# Changing a minibinder against an Arsenophonus apicola DUF4145 protein

The target was a DUF4145 domain-containing protein from Arsenophonus apicola.

Target sequence: MTLPTEDMPEDVKVNYLEAASIYKKSPRGAAVLLRLALQKLCKHLGGDGDNINDDLKKLADKDILSKTLVKVADTIRITGNNAIHPGIIDDRDVDDIAIKLFDFLNIIVRQAITEPKEIKSLYDSK

Starting binder: SAAERVIDAFSDDPELYARVFDNPDEEALRRFLKFLKRFVRETGDPRLVDAAVDFYEAFRLFGGGDGDQAALQ

All structures and effects on binding here were computed, and none has been tested experimentally.

## Helices 1 and 4

The first mutant combined E4Y and F55Q. The binder's Glu4, in helix 1, had formed a salt bridge with target Lys25, while Phe55, in helix 4, lay against target Ile22, Val32 and Leu33. Predicted affinity was far lower than at the start, and no reliable binding arrangement emerged. Losing the charge pair or putting an amide on a hydrophobic patch could each have been responsible.

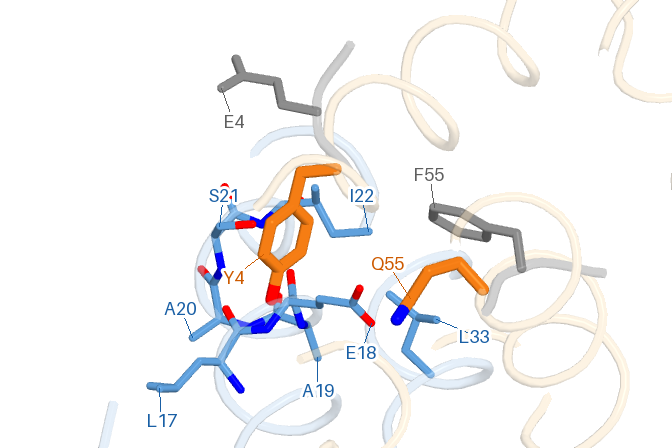
F55Q and E4Y overlaid on the earlier pose near target Glu18, Ile22 and Leu33, with old side chains gray, new ones orange and target residues blue. Dashes in these pictures mark polar contacts in a single prediction; a bond that most other predictions lack is treated as absent in the text.

E4D shortened the binder's partner for target Lys25, and A58K replaced a helix 4 alanine nestled against target Val32 and Leu36. The mutant was much less likely to bind, by the model, which could not place it with confidence. A long, charged lysine probably suited that snug nonpolar site poorly, though the shorter acid may also have mattered.

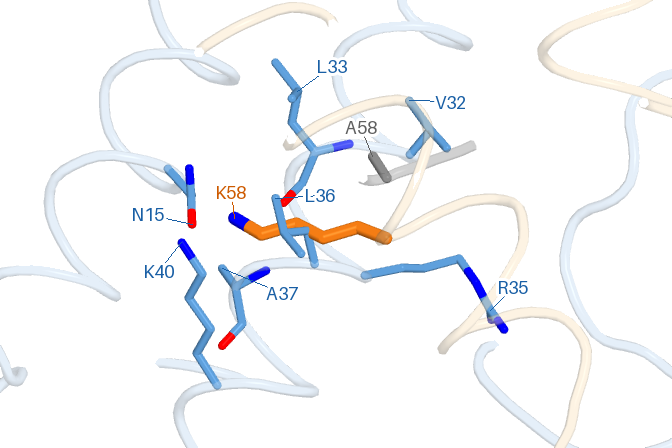
A58K overlaid on the earlier pose, with target Val32, Leu33 and Leu36.

A2P changed a helix 1 residue with no persistent target contact, and F62Y added a hydroxyl to a helix 4 ring touching target Val32, Arg35 and Ile84. The modelled interaction became much stronger, making this mutant the current lead. Tyr62 rested on target Ile84 and His85, while binder Ala58 gained target Leu33 and binder Leu61 gained target Arg35. Tyrosine may have seated helix 4 better, although Pro2, still away from the target, could have helped start helix 1.

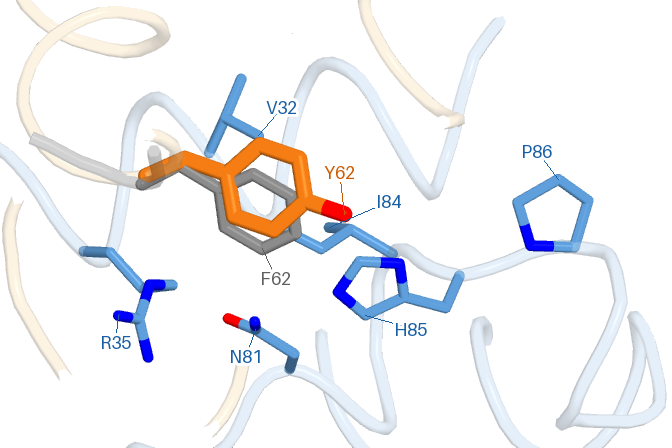
F62Y with target Val32, Arg35, Ile84 and His85.

Next came A3L and D54E. Both original residues touched target Glu18, and binder Asp54 also hydrogen-bonded to target Asn15. Predicted affinity fell far below the current lead's, with no dependable pose. Both larger side chains may have crowded Glu18, and the glutamate kept a negative charge beside it.

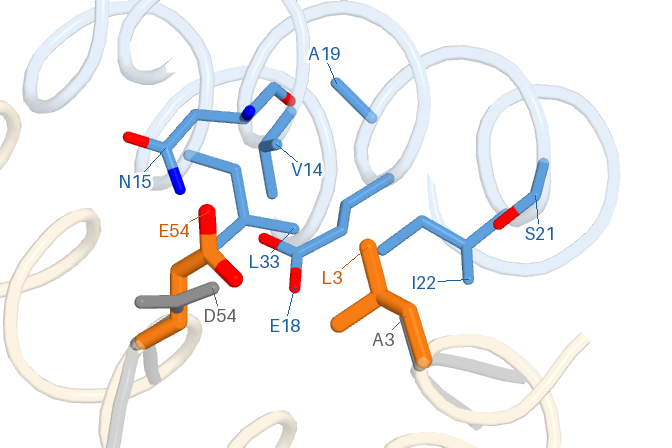
D54E and A3L overlaid on the earlier pose, with target Asn15, Glu18 and Ile22.

## The tail and the central face

Q69R and L72I altered the binder's tail, where Gln69 grazed target His85 and Leu72 lay against target His85 and Ile88. Predicted affinity was essentially unchanged, and the current lead stayed. Neither new residue held a contact, and binder Tyr62 lost target Ile84, suggesting that these contacts contributed little.

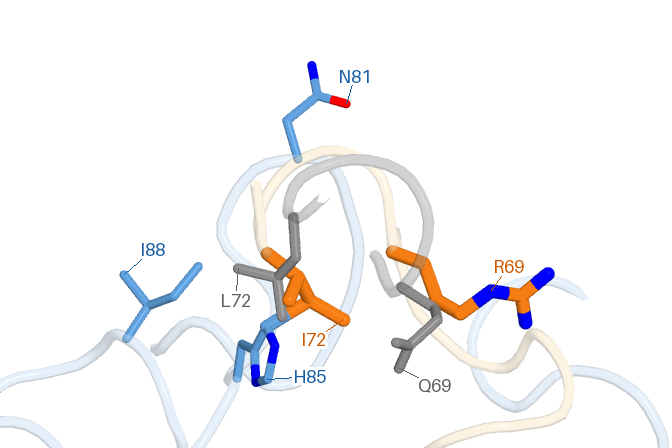
L72I and Q69R with target His85 and Ile88.

D22N changed a helix 2 residue without a lasting target contact, and F55K replaced the ring covering target Ile22 and Leu33. The modelled interaction weakened sharply, and the binder's position became uncertain. Burying a charge on that hydrophobic patch was the likelier cause, though it was not tested alone.

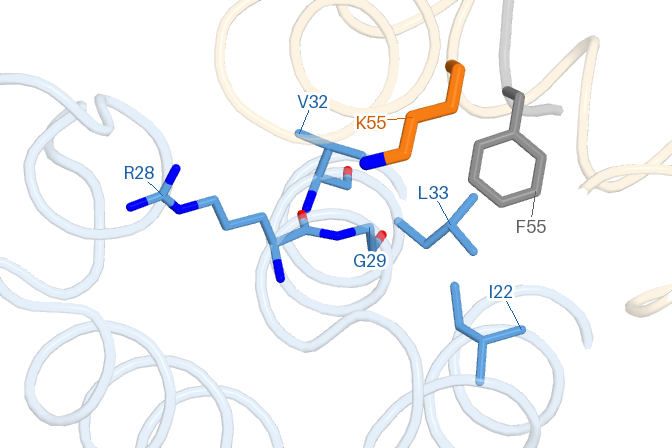
F55K overlaid on the earlier pose, with target Ile22, Val32 and Leu33.

D22P changed the same aspartate, alongside Y62L at the ring resting on target Ile84 and His85. By the model, this mutant was far less likely to bind and had no trustworthy pose. Leucine may have covered that target loop poorly, or proline may have distorted the end of helix 2.

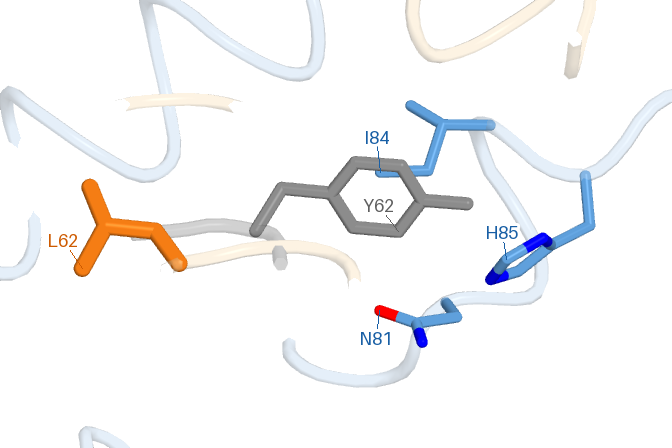
Y62L overlaid on the earlier pose, with target Ile84 and His85.

F21Y added a hydroxyl to the helix 2 ring lying against target Arg28 and Gly29. Predicted affinity dropped steeply. Tyr21 kept those contacts and hydrogen-bonded to target Ser26, but the binder shifted: its Leu61 lost target Arg35 and Gln39, and its Tyr62 left target Ile84 for Arg35, Leu36 and Gln39. Accommodating the hydroxyl apparently cost more than the new bond returned.

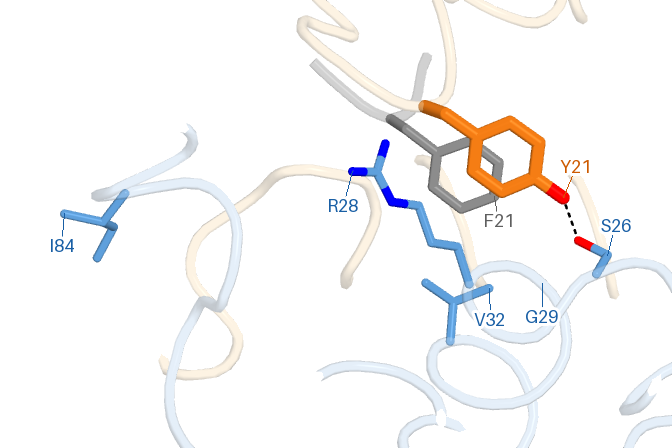
F21Y with target Ser26, Arg28 and Gly29.

## Around target Glu18

D54V removed the acid beside target Asn15 and Glu18, while A58M enlarged the alanine against target Val32, Leu33 and Leu36. The modelled interaction was far weaker, and no convincing complex formed. Like lysine earlier, methionine may have been too large at position 58, but valine also could not hydrogen-bond to Asn15.

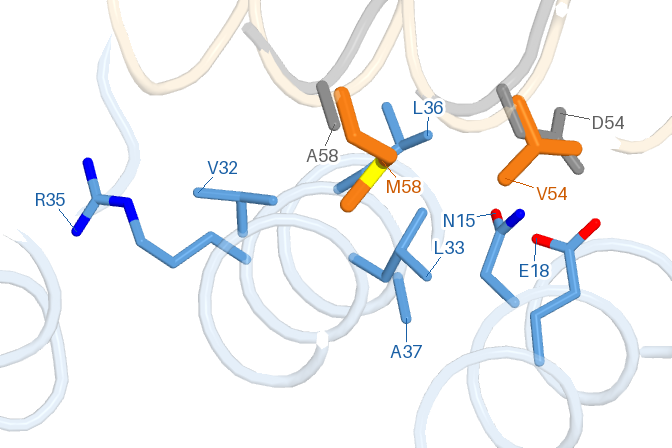
A58M and D54V overlaid on the earlier pose, with target Asn15, Glu18, Leu33 and Leu36.

A3N alone replaced the helix 1 alanine touching target Glu18. The mutant proved much less likely to bind, by the model. Asn3 still touched Glu18 and binder Asp8 settled against target Lys25, but binder Ser1 lost its hydrogen bond to target Ser21, and binder Glu4 its salt bridge to Lys25. Extra bulk, also present with leucine here, may have displaced the start of the helix.

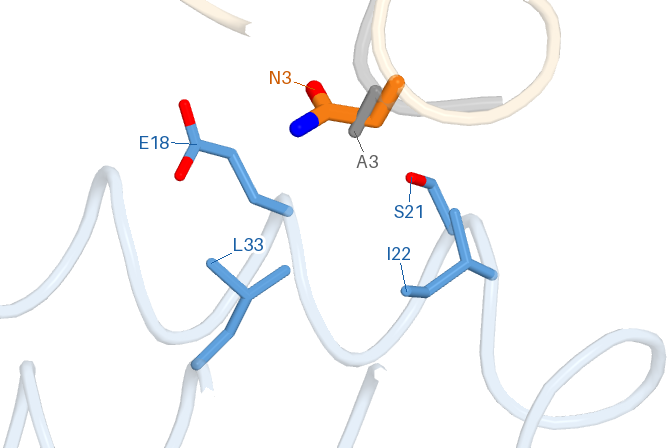
A3N with target Glu18, Ser21 and Ile22.

D54N neutralized the aspartate that bonded to target Asn15 and sat near the like-charged Glu18. With it came D66S, removing a binder loop's salt bridge to target Arg35. Predicted affinity rose, and the mutant became the current lead. Asn54 hydrogen-bonded to Glu18, Ser66 made no steady contact, and binder Glu4 no longer leaned on target Lys25. Turning repulsion into a hydrogen bond plausibly explained the gain, although the changes were not separated.

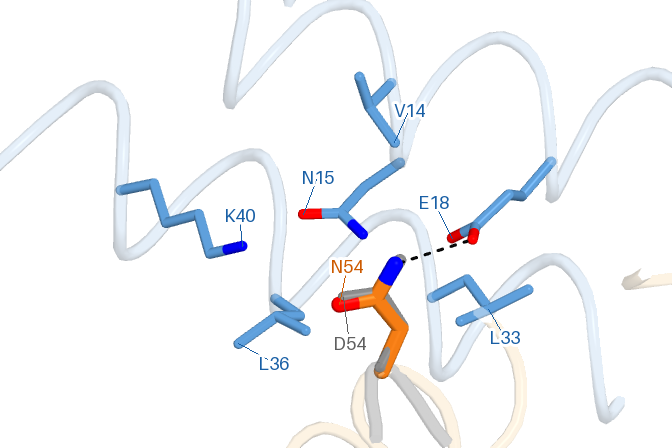
D54N with target Asn15 and Glu18.

N54Y then replaced the asparagine bonded to target Glu18. The modelled interaction weakened greatly. Tyr54 touched target Val14, Glu18 and Leu36 without that hydrogen bond, and despite added contacts elsewhere, binder Ala58 lost target Leu33 and Leu36. The ring may have propped helix 4 away from the hydrophobic surface.

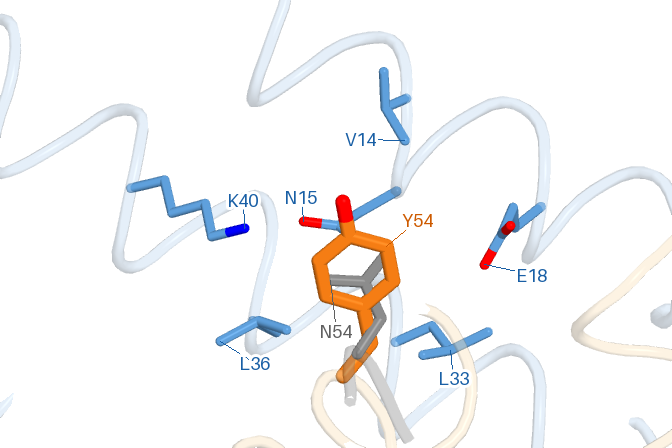
N54Y with target Val14, Glu18 and Leu36.

## Around target Ser26, Arg28 and Gly29

F21M exchanged the ring on target Arg28 and Gly29 for a flexible chain. Predicted affinity was lower than the current lead's. Met21 kept only Arg28, probably covering this surface less well than a flat ring.

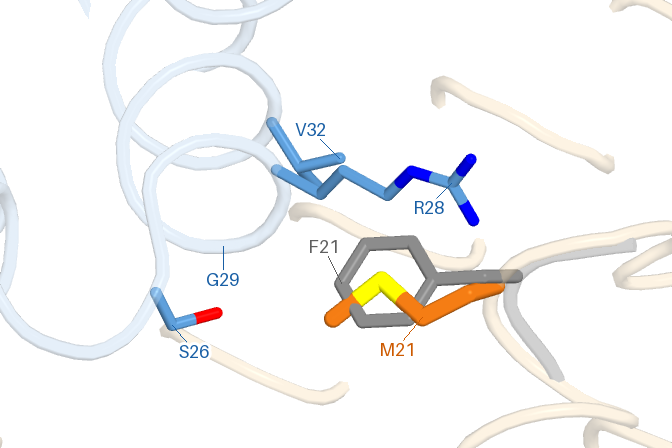
F21M with target Arg28 and Gly29.

F21I put a branched side chain in place of the same ring. This mutant was far less likely to bind, by the model. Ile21 also touched only Arg28, while binder Tyr62 gained target Arg35. Isoleucine may have adapted less readily than methionine, though the contacts did not explain the larger loss.

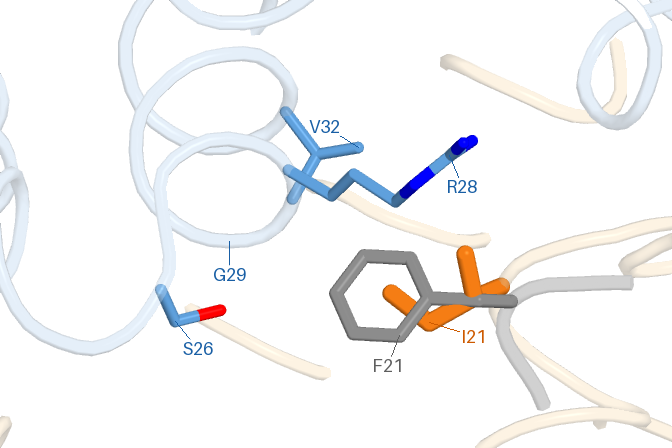
F21I with target Arg28 and Gly29.

I7Y enlarged a helix 1 residue lying against target Ile22 and Ser26. The modelled interaction grew stronger, and this mutant took over as the current lead. Tyr7 kept both contacts, hydrogen-bonded to Ser26 and reached target Gly29, which binder Phe21 gave up. Tyrosine seemed able to supply both nonpolar surface and a well-placed hydroxyl from this position.

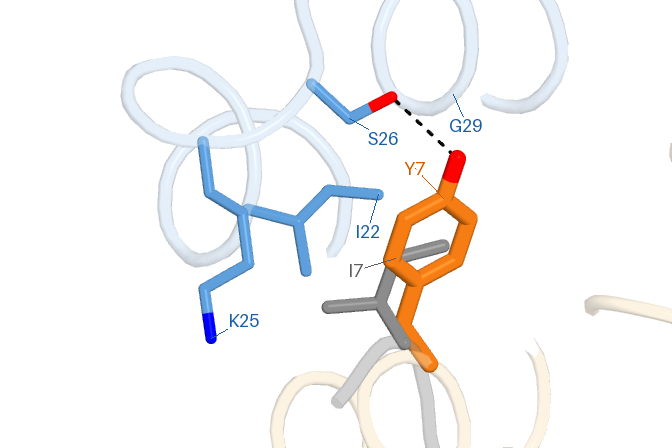
I7Y with target Ile22, Ser26 and Gly29.

## Helix 2 and the polar rim

Y17F removed the hydroxyl from a helix 2 residue touching target Arg28, and N54D turned the asparagine bonded to target Glu18 back into an acid. Predicted affinity was much lower. Phe17 held no contact, and Asp54 bonded to target Asn15 but again sat near Glu18's negative charge. Target Pro86 touched binder Phe21 instead of Pro24. Renewed repulsion fitted the earlier result at position 54, though the lost hydroxyl could have shared the cost.

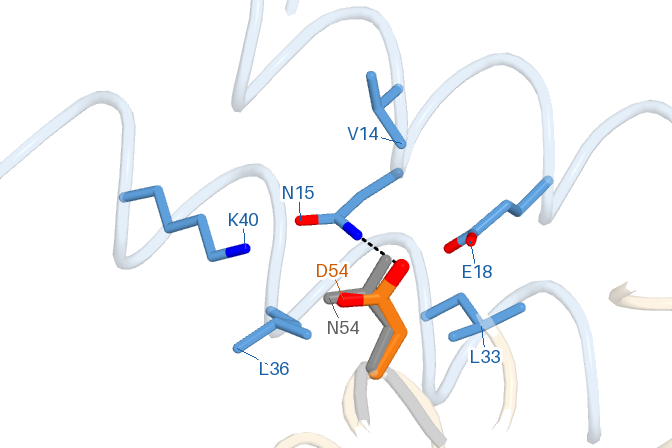
N54D with target Asn15 and Glu18.

D50V and E57D both altered helix 4. Binder Asp50 had only brushed target Glu18, whereas Glu57 lay along target Leu36 and formed a salt bridge with target Lys40. The modelled interaction became far weaker. Val50 still skimmed Glu18, while Asp57 hardly reached Leu36 and lost the bridge. The binder shifted, its Glu4 and Tyr7 moving onto target Lys25 and Tyr7 losing its Ser26 hydrogen bond and Gly29 contact. Aspartate was probably too short, though D50V may have contributed.

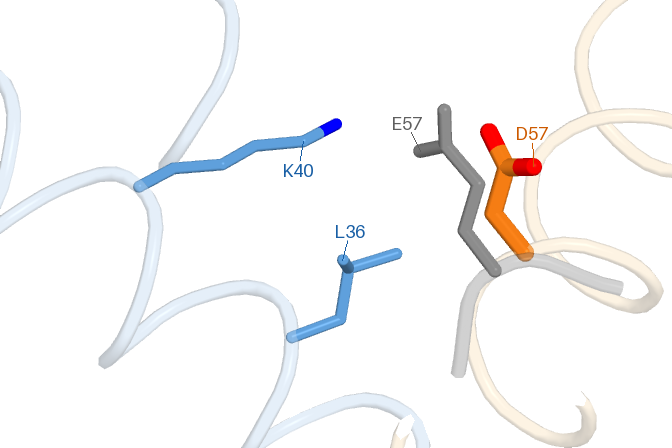
E57D with target Leu36 and Lys40.

F21D replaced the ring now touching target Arg28 and Ile89, and V40I changed a helix 3 residue with no regular target contact. Binding was much less likely, by the model, and no credible pose was found. Any attraction to Arg28 seemingly failed to replace the ring's packing, although Ile40 might have disturbed the binder's fold.

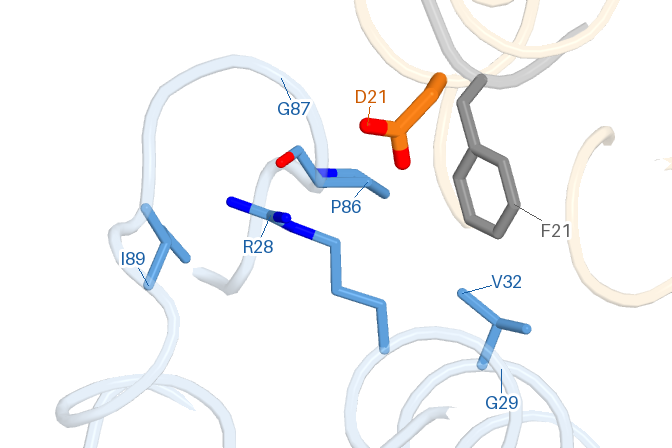
F21D overlaid on the earlier pose, with target Arg28, Pro86 and Ile89.

S1V replaced the terminal serine hydrogen-bonded to target Ser21, and E57M replaced the glutamate on target Leu36 and Lys40. Predicted affinity fell a long way. Val1 touched Ser21 without bonding, Met57 only grazed Leu36, and the binder shifted, with the same changes at its Glu4 and Tyr7 as in the E57D mutant. That shared pattern pointed to the missing Lys40 salt bridge, though neither mutant isolated it.

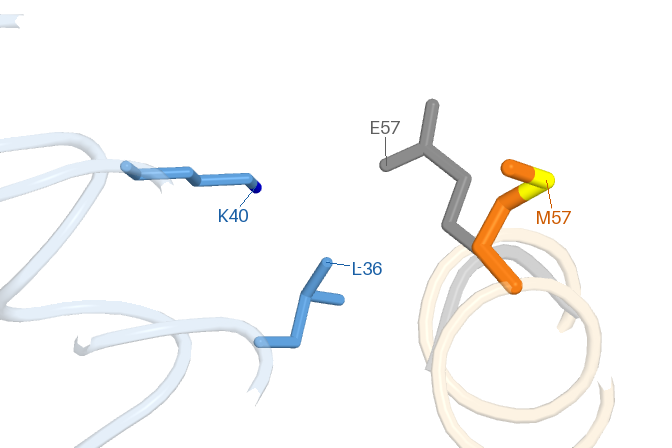
E57M with target Leu36 and Lys40.

## The whole interface

The best design carried A2P, I7Y, D54N, F62Y and D66S. Its interface was modelled with confidence, and its predicted affinity was far higher than the starting binder's.

Final binder: SPAERVYDAFSDDPELYARVFDNPDEEALRRFLKFLKRFVRETGDPRLVDAAVNFYEAFRLYGGGSGDQAALQ

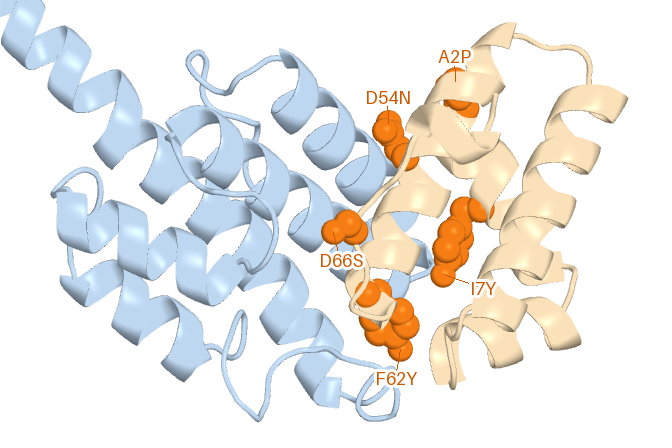
The final complex, with the target pale blue, the binder pale orange and side chains that differ from the start as orange spheres.

The predictions favored a hydrophobic helix 4 face over target Ile22, Val32, Leu33 and Leu36, with binder Phe55, a small Ala58, and the untested Phe59 and Leu61. Binder Tyr62 suited the target loop around His85. Single changes supported tyrosine at binder position 7, bonding to target Ser26, phenylalanine at 21 against target Arg28, and alanine at 3. Around the rim, paired changes suggested a neutral Asn54 facing target Glu18 and a full-length Glu57 reaching target Lys40.

The predictions argued against polar or charged side chains at binder position 55, bulk at 3, 54 or 58, an acid beside target Glu18, and swapping out Phe21, even where a replacement offered an extra hydrogen bond.